Designing a minibinder for a turtle C-type lectin domain-containing protein

The target is a C-type lectin domain-containing protein from Testudines, possibly a single domain of it.

Target sequence: LITVTLFTSVRWPPESNLPHVSTSAPQIAKCPGACCPDGWVGYRGKCYYFSDAEGTWNSSQSFCSSFNASLAGIDTEKDLTFIMRYKGISEHWIGLKRVSDQSWQWVNSKQFNNLFPVRGKGDCVYLSDSFATSSWCHTQRYWICSKPDGMPREDVMPGG

Starting binder sequence: QEEIKKLKKEIKKFMKELQEKIEENPGNENAEELEDELEIIEDEFYEEVEEEPDGSDDPEIYKKRLKRFLKRLEEIGYILQ

In silico complex, binder last:
Amino acid sequence: LITVTLFTSVRWPPESNLPHVSTSAPQIAKCPGACCPDGWVGYRGKCYYFSDAEGTWNSSQSFCSSFNASLAGIDTEKDLTFIMRYKGISEHWIGLKRVSDQSWQWVNSKQFNNLFPVRGKGDCVYLSDSFATSSWCHTQRYWICSKPDGMPREDVMPGG
Amino acid sequence: QEEIKKLKKEIKKFMKELQEKIEENPGNENAEELEDELEIIEDEFYEEVEEEPDGSDDPEIYKKRLKRFLKRLEEIGYILQ
């Protein structure tokens, strides 16, 4: 009772702490360390998951989808460098594939921009210790998921 | 040193044995894909490991790379069964 009275009678003037103090709309939560789920690694606007188990390309994509992610897309050389360094020496599936000898496509429907050469004769791409290699999609490898981080964007516009 | 030489020899022997198994099973529905995969492993082995000029990597990391190649070859052998 007394505690509640002190809280409400004095410390909540219209000016001091809620809508009046806000010089802008309430911020969407900033989450530098919380923008990615536990066990995922944030880098340059994305969260990445490096698996501890192996799977086929399709089972790996299904796993990623269950977390609202996909097998990793790689947009820039900086992203590639980070991924190669963090994954270590094991082969990891990524989200690059083709339908028989057709052009490579990322699982997010972006056309592959030849960011790196792809070796091999398969339809699904993994990263080895030093190369991107295409292989038979049913072989078992570790995998990498990615999704956008939860960082709020500044393009939210108040009603006009 | 001596373990590394033994691992390299084992990998080369295993690659040869797997190639022979694929050739002995021409009806295997996966034979072409497995042969392509084996070729990839061979190329990576010779480029990343066997052809290093002086073996300047940490010996323990180098052994881990070799053991990873053995694991990839074991996967091919399993699929061939």

All the structures and outcomes below are predicted by a model, and none has been measured in an experiment.

What does Glu47Asp, in the binder's second helix, do to the starting design?

Prediction: The variant scores about level with the parent, which stays in place. Aspartate is one carbon shorter than glutamate but carries the same charge, and it still forms a salt bridge with target Arg119 and rests against target Phe131. Elsewhere, binder Arg68 gains packing against target Glu91, while binder Glu39 loses its salt bridge to target Lys121.

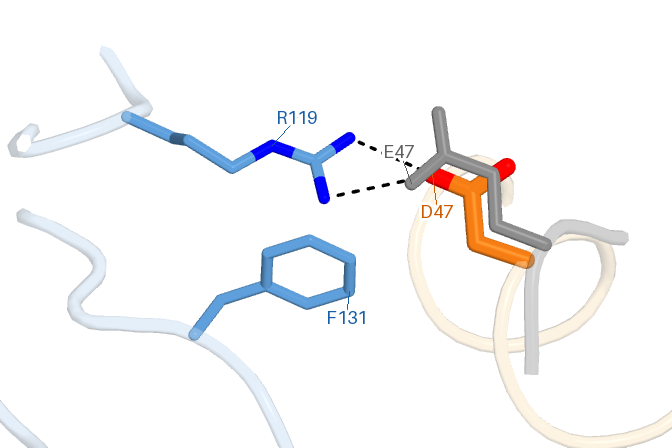
Glu47Asp beside target Arg119 and Phe131, with the old side chain in gray, the new one in orange and the target's residues in blue. Dashes in these pictures mark polar contacts in a single prediction; some don't hold up in repeat predictions, and the text doesn't count them.

How does Arg72Leu, in the binder's third helix, compare with the parent?

Prediction: Computed binding goes down. The parent's arginine lies against target Glu91, forms a salt bridge with it and hydrogen-bonds to target Tyr126, despite the like charge of target Arg141 nearby. Leucine can make neither polar interaction, which probably accounts for the drop, although the model cannot place this variant reliably.

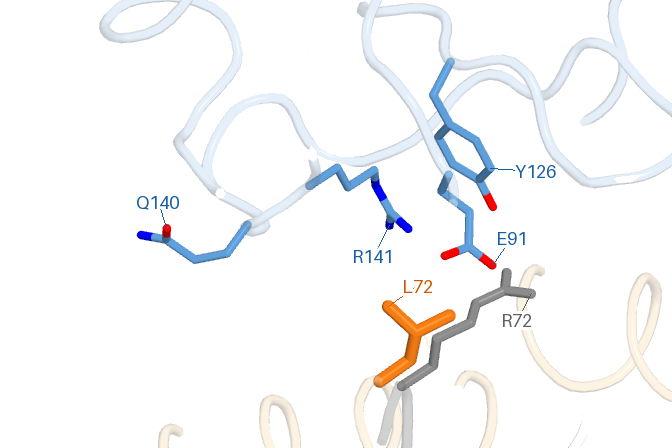
Arg72Leu with target Glu91, Tyr126, Gln140 and Arg141.

What follows from Lys64Tyr, also in the third helix?

Prediction: This variant is less likely to bind, by the model. In the parent, the lysine leans on Ile89 in a target loop. A rigid aromatic ring may fit there less easily than a flexible chain, or the positive charge may matter. With no dependable structure for the variant, the cause remains open.

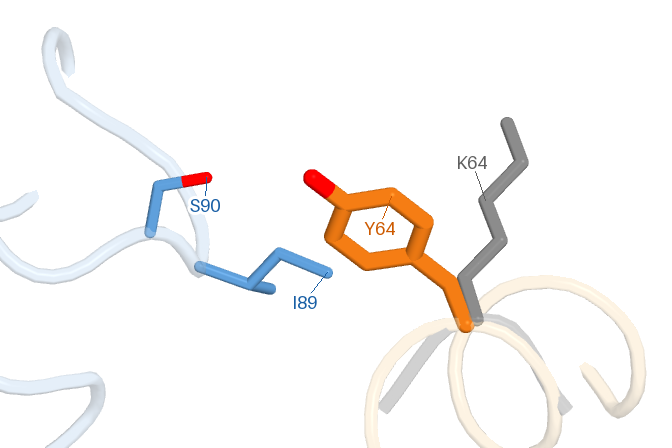
Lys64Tyr near target Ile89 and Ser90, with the variant laid onto the parent's pose.

How does the binder fare with Arg72Gln?

Prediction: Predicted binding is weaker than the parent's. Glutamine can form hydrogen bonds, but it is shorter than arginine and has no charge to pair with target Glu91. The variant's position on the target is uncertain, yet this result and the leucine one together suggest that the site needs arginine's charge, its reach or both.

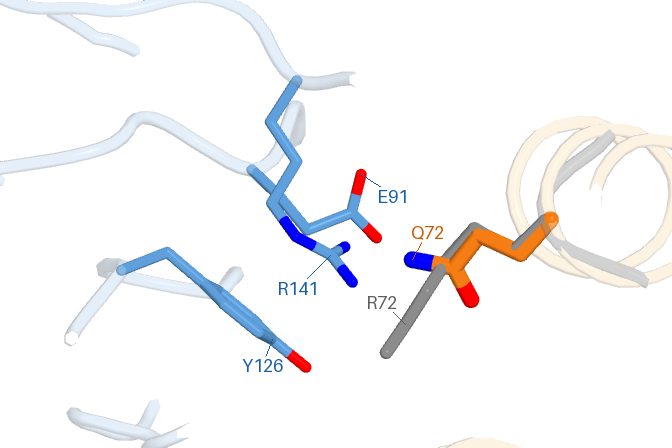
Arg72Gln near target Glu91, Tyr126 and Arg141, with the variant overlaid on the parent's pose.

What is the effect of Ile40Val, in the binder's second helix?

Prediction: Computed binding is essentially unchanged, and the parent is retained. Isoleucine touches target Gly120 and Thr133, whereas valine, one carbon smaller, keeps only the contact with Thr133, on a target strand. The packing against Gly120 therefore seems to contribute little.

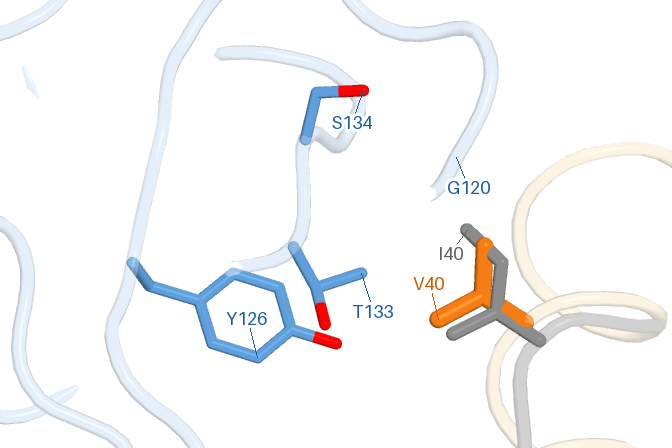
Ile40Val with target Gly120, Tyr126, Thr133 and Ser134.

Where does Leu34Tyr, earlier in the same helix, leave the design?

Prediction: It scores below the parent. The leucine rests against Trp136 in a target loop. Tyrosine could in principle pack well with a tryptophan, but its larger, stiffer side chain may not fit the space. That is only an inference, since the model does not settle on a binding arrangement.

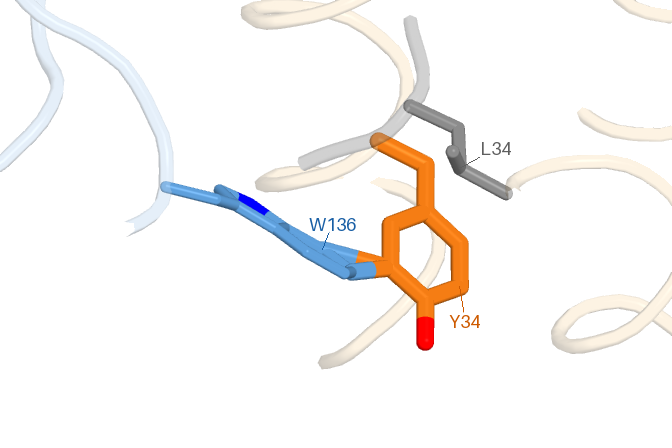
Leu34Tyr next to target Trp136.

What happens with Arg65Lys, in the binder's third helix?

Prediction: The change is expected to help, and this variant becomes the parent. Like the arginine, the lysine touches target Ile89 and forms a salt bridge with target Asp129, but it also packs against Asp129. Binder Arg68 gains packing against target Glu91 as well. The slimmer lysine may let the helix sit more snugly while preserving the charge pair.

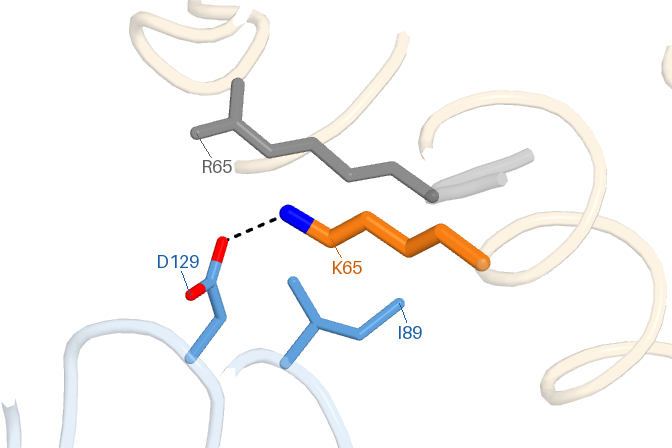
Arg65Lys with target Ile89 and Asp129.

How does Glu44Ser, in the binder's second helix, affect this parent?

Prediction: Computed binding goes down sharply. The parent's glutamate hydrogen-bonds to Tyr126 and Thr133, both on target strands. Serine is uncharged and probably too short to reach these side chains. No trustworthy complex emerges for the variant, so the loss of those bonds is a likely explanation only.

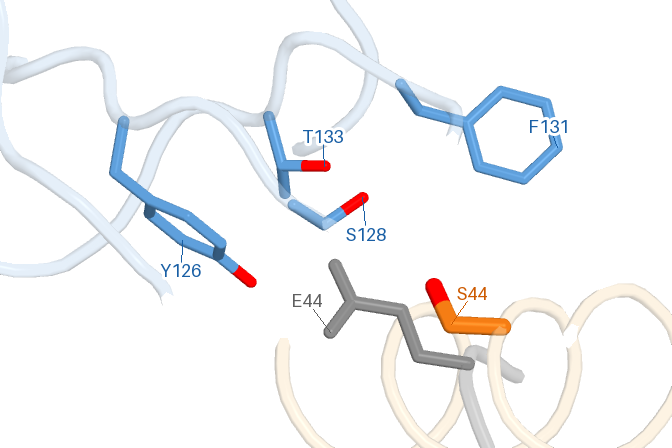
Glu44Ser with target Tyr126, Ser128, Phe131 and Thr133.

What does Glu47Asp do in a binder that carries Lys65?

Prediction: The variant scores above the parent and replaces it, so Asp47 and Lys65 both go forward. In this background, binder Glu47 makes only the salt bridge to target Arg119. Aspartate keeps that bridge and adds packing against target Phe131, while binder Glu48 gains packing against target Asp129 and a hydrogen bond to its backbone. The same change made no real difference in the starting design, so its value appears to depend on the rest of the binder.

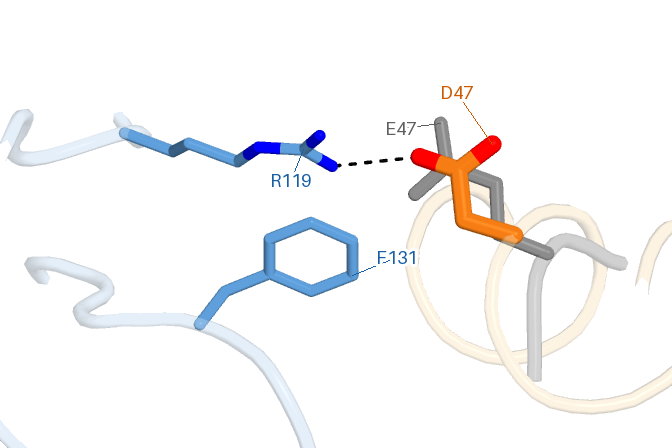
Glu47Asp in the Lys65 binder, with target Arg119 and Phe131.

How does the design respond to Leu34Phe?

Prediction: Predicted binding is much weaker. In this parent the leucine only grazes target Trp136, and phenylalanine does pack against it. However, binder Glu37 loses its packing against target Thr139, binder Glu48 its hydrogen bond to the backbone of target Asp129, and binder Arg68 its packing against target Glu91. The ring may nudge the whole binder out of position, which would also fit the tyrosine result.

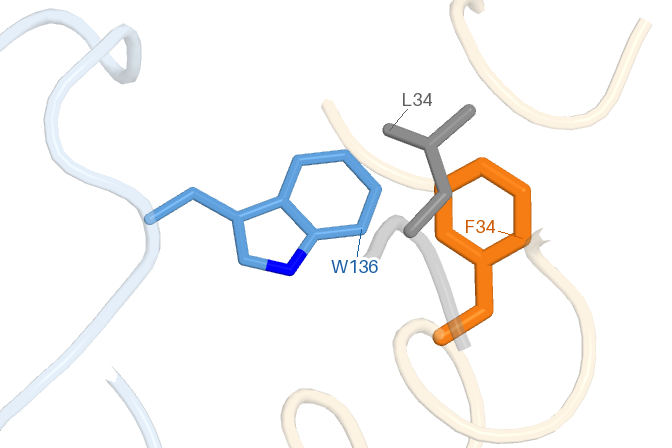
Leu34Phe next to target Trp136.

What comes of Glu44Lys?

Prediction: By the model, the variant is far less likely to bind. The parent's glutamate lies close to the like charge of target Glu91, so a positive side chain might seem attractive. But the glutamate also packs against target Tyr126 and hydrogen-bonds to it and to target Thr133, and lysine cannot accept hydrogen bonds. Although the variant cannot be placed with confidence, the serine and lysine results both point to a need for an acceptor of the right length.

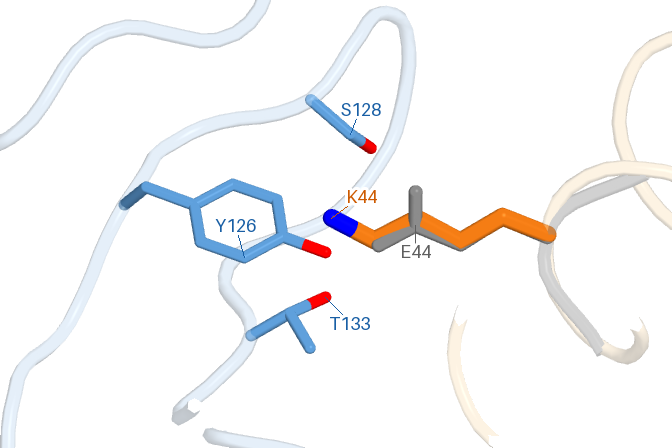
Glu44Lys near target Tyr126, Ser128 and Thr133, with the variant laid onto the parent's pose.

How does Arg72Glu compare with the parent?

Prediction: It scores far below the parent. Glutamate could in principle pair with target Arg141, but it would put a negative charge by target Glu91, where the arginine makes its salt bridge, and it gives up the arginine's hydrogen bond to target Tyr126. The model offers no reliable structure. Still, all the replacements tried here suggest that pairing with Glu91 outweighs any repulsion from Arg141.

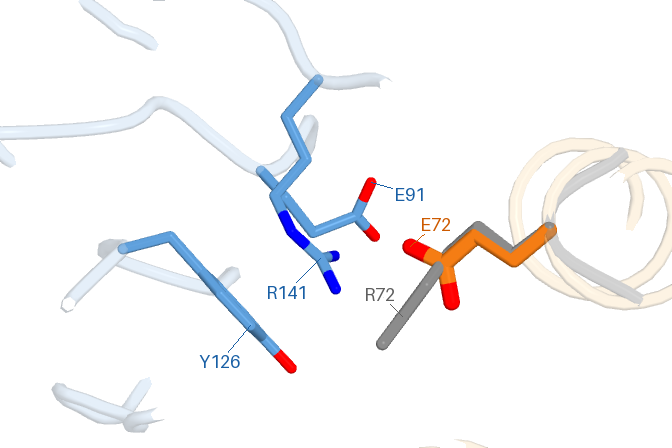
Arg72Glu near target Glu91, Tyr126 and Arg141, with the variant overlaid on the parent's pose.

What is the effect of Asp47Gln?

Prediction: This change is expected to hurt. Glutamine still lies against target Phe131, but the salt bridge to target Arg119 is gone. Because aspartate and glutamate both make that bridge, negative charge is probably what the neutral amide lacks.

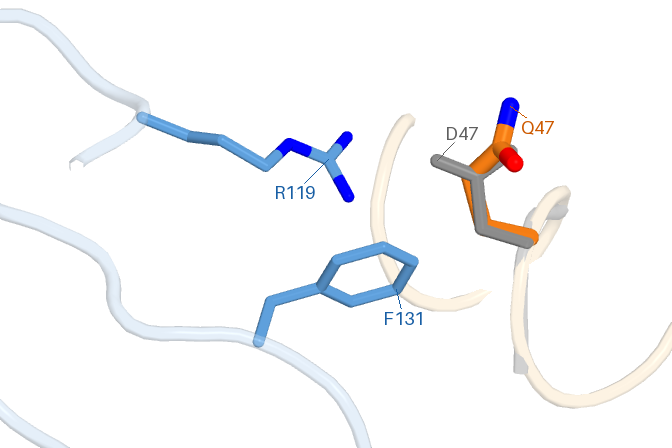
Asp47Gln with target Arg119 and Phe131, with the parent binder laid onto the variant's pose.

What happens with Ile40Asp?

Prediction: Computed binding goes down steeply. In this parent the isoleucine sits against target Thr133 and Ser135. Aspartate instead contacts target Gly120 and Lys121, hydrogen-bonding to the backbone of Lys121. Meanwhile, binder Asp36 loses its salt bridge to that lysine, and binder Glu44 loses its hydrogen bond and packing with target Tyr126. A charge at this spot seems to favor the loop over the strand, at the expense of neighboring interactions.

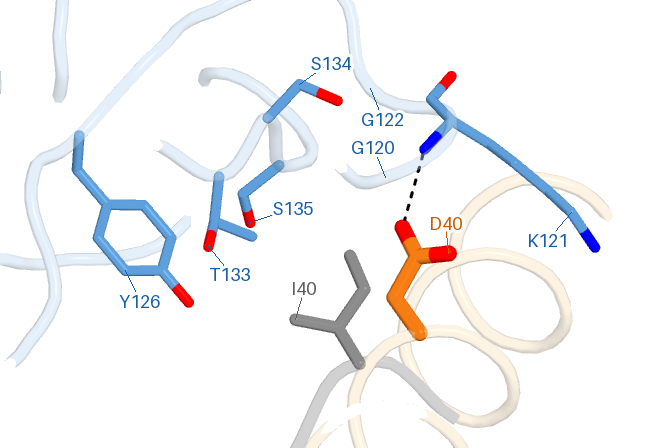
Ile40Asp with target Gly120, Lys121, Tyr126, Thr133 and Ser135.

How does the binder fare with Ile40Asn?

Prediction: Predicted binding is much stronger, and the variant becomes the parent. Asparagine gives up the isoleucine's contact with target Ser135, but stays against target Thr133 and adds a hydrogen bond to the backbone of target Ser134. Binder Glu44 gains packing against target Ser128, although binder Asp36 loses its salt bridge to target Lys121 and binder Glu37 its hydrogen bond to target Ser135. Asparagine is close to aspartate in shape, but it is neutral and can donate as well as accept hydrogen bonds. That may let it engage the strand's backbone, which the side chains of isoleucine and valine cannot do.

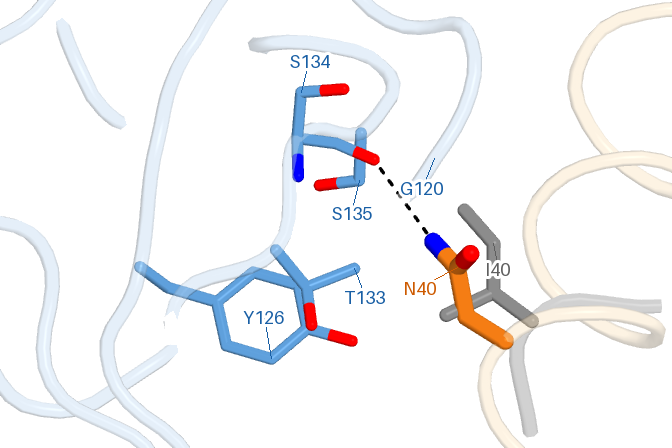
Ile40Asn with target Gly120, Tyr126, Thr133, Ser134 and Ser135.

The best design overall is Ile40Asn/Glu47Asp/Arg65Lys. It scores far above the starting binder, and the model is confident of its interface.

Final binder sequence: QEEIKKLKKEIKKFMKELQEKIEENPGNENAEELEDELENIEDEFYDEVEEEPDGSDDPEIYKKKLKRFLKRLEEIGYILQ

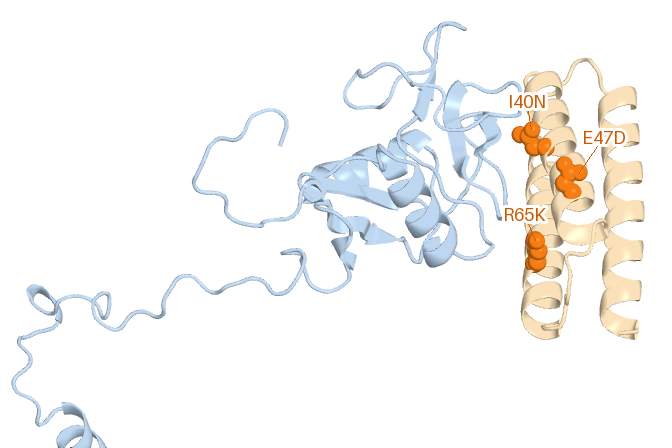
The final complex, with the target in pale blue, the binder in pale orange and the changed side chains Asn40, Asp47 and Lys65 as orange spheres.

What does this target want from a binder?

The predictions favor a largely polar interface built from two helices. On the binder's second helix, they favor a neutral asparagine at position 40 to bond with the backbone of target Ser134, and a glutamate at 44 to reach target Tyr126 and Thr133. Position 47 does best with an acid facing target Arg119 and Phe131, preferably aspartate once Lys65 is present. On the third helix, they favor lysine at 65 for target Asp129, and arginine at 72 for target Glu91 and Tyr126.

Other binder residues support the modelled interface but were never varied. Asn30 and Glu33 rest on target Trp136, Glu37 and Glu39 pair with target Arg141 and Lys121 respectively, and Glu48 bonds to the target loop from Ser128 to Ser130. Arg68 and Lys71 both form salt bridges with target Glu54.

The predictions argue against aromatic rings at binder position 34, tyrosine at 64, aspartate at 40, serine or lysine at 44, and losing the charge at 47 or 72. They also caution against chasing a single contact or relieving a nearby like charge at the expense of the surrounding hydrogen bonds and salt bridges.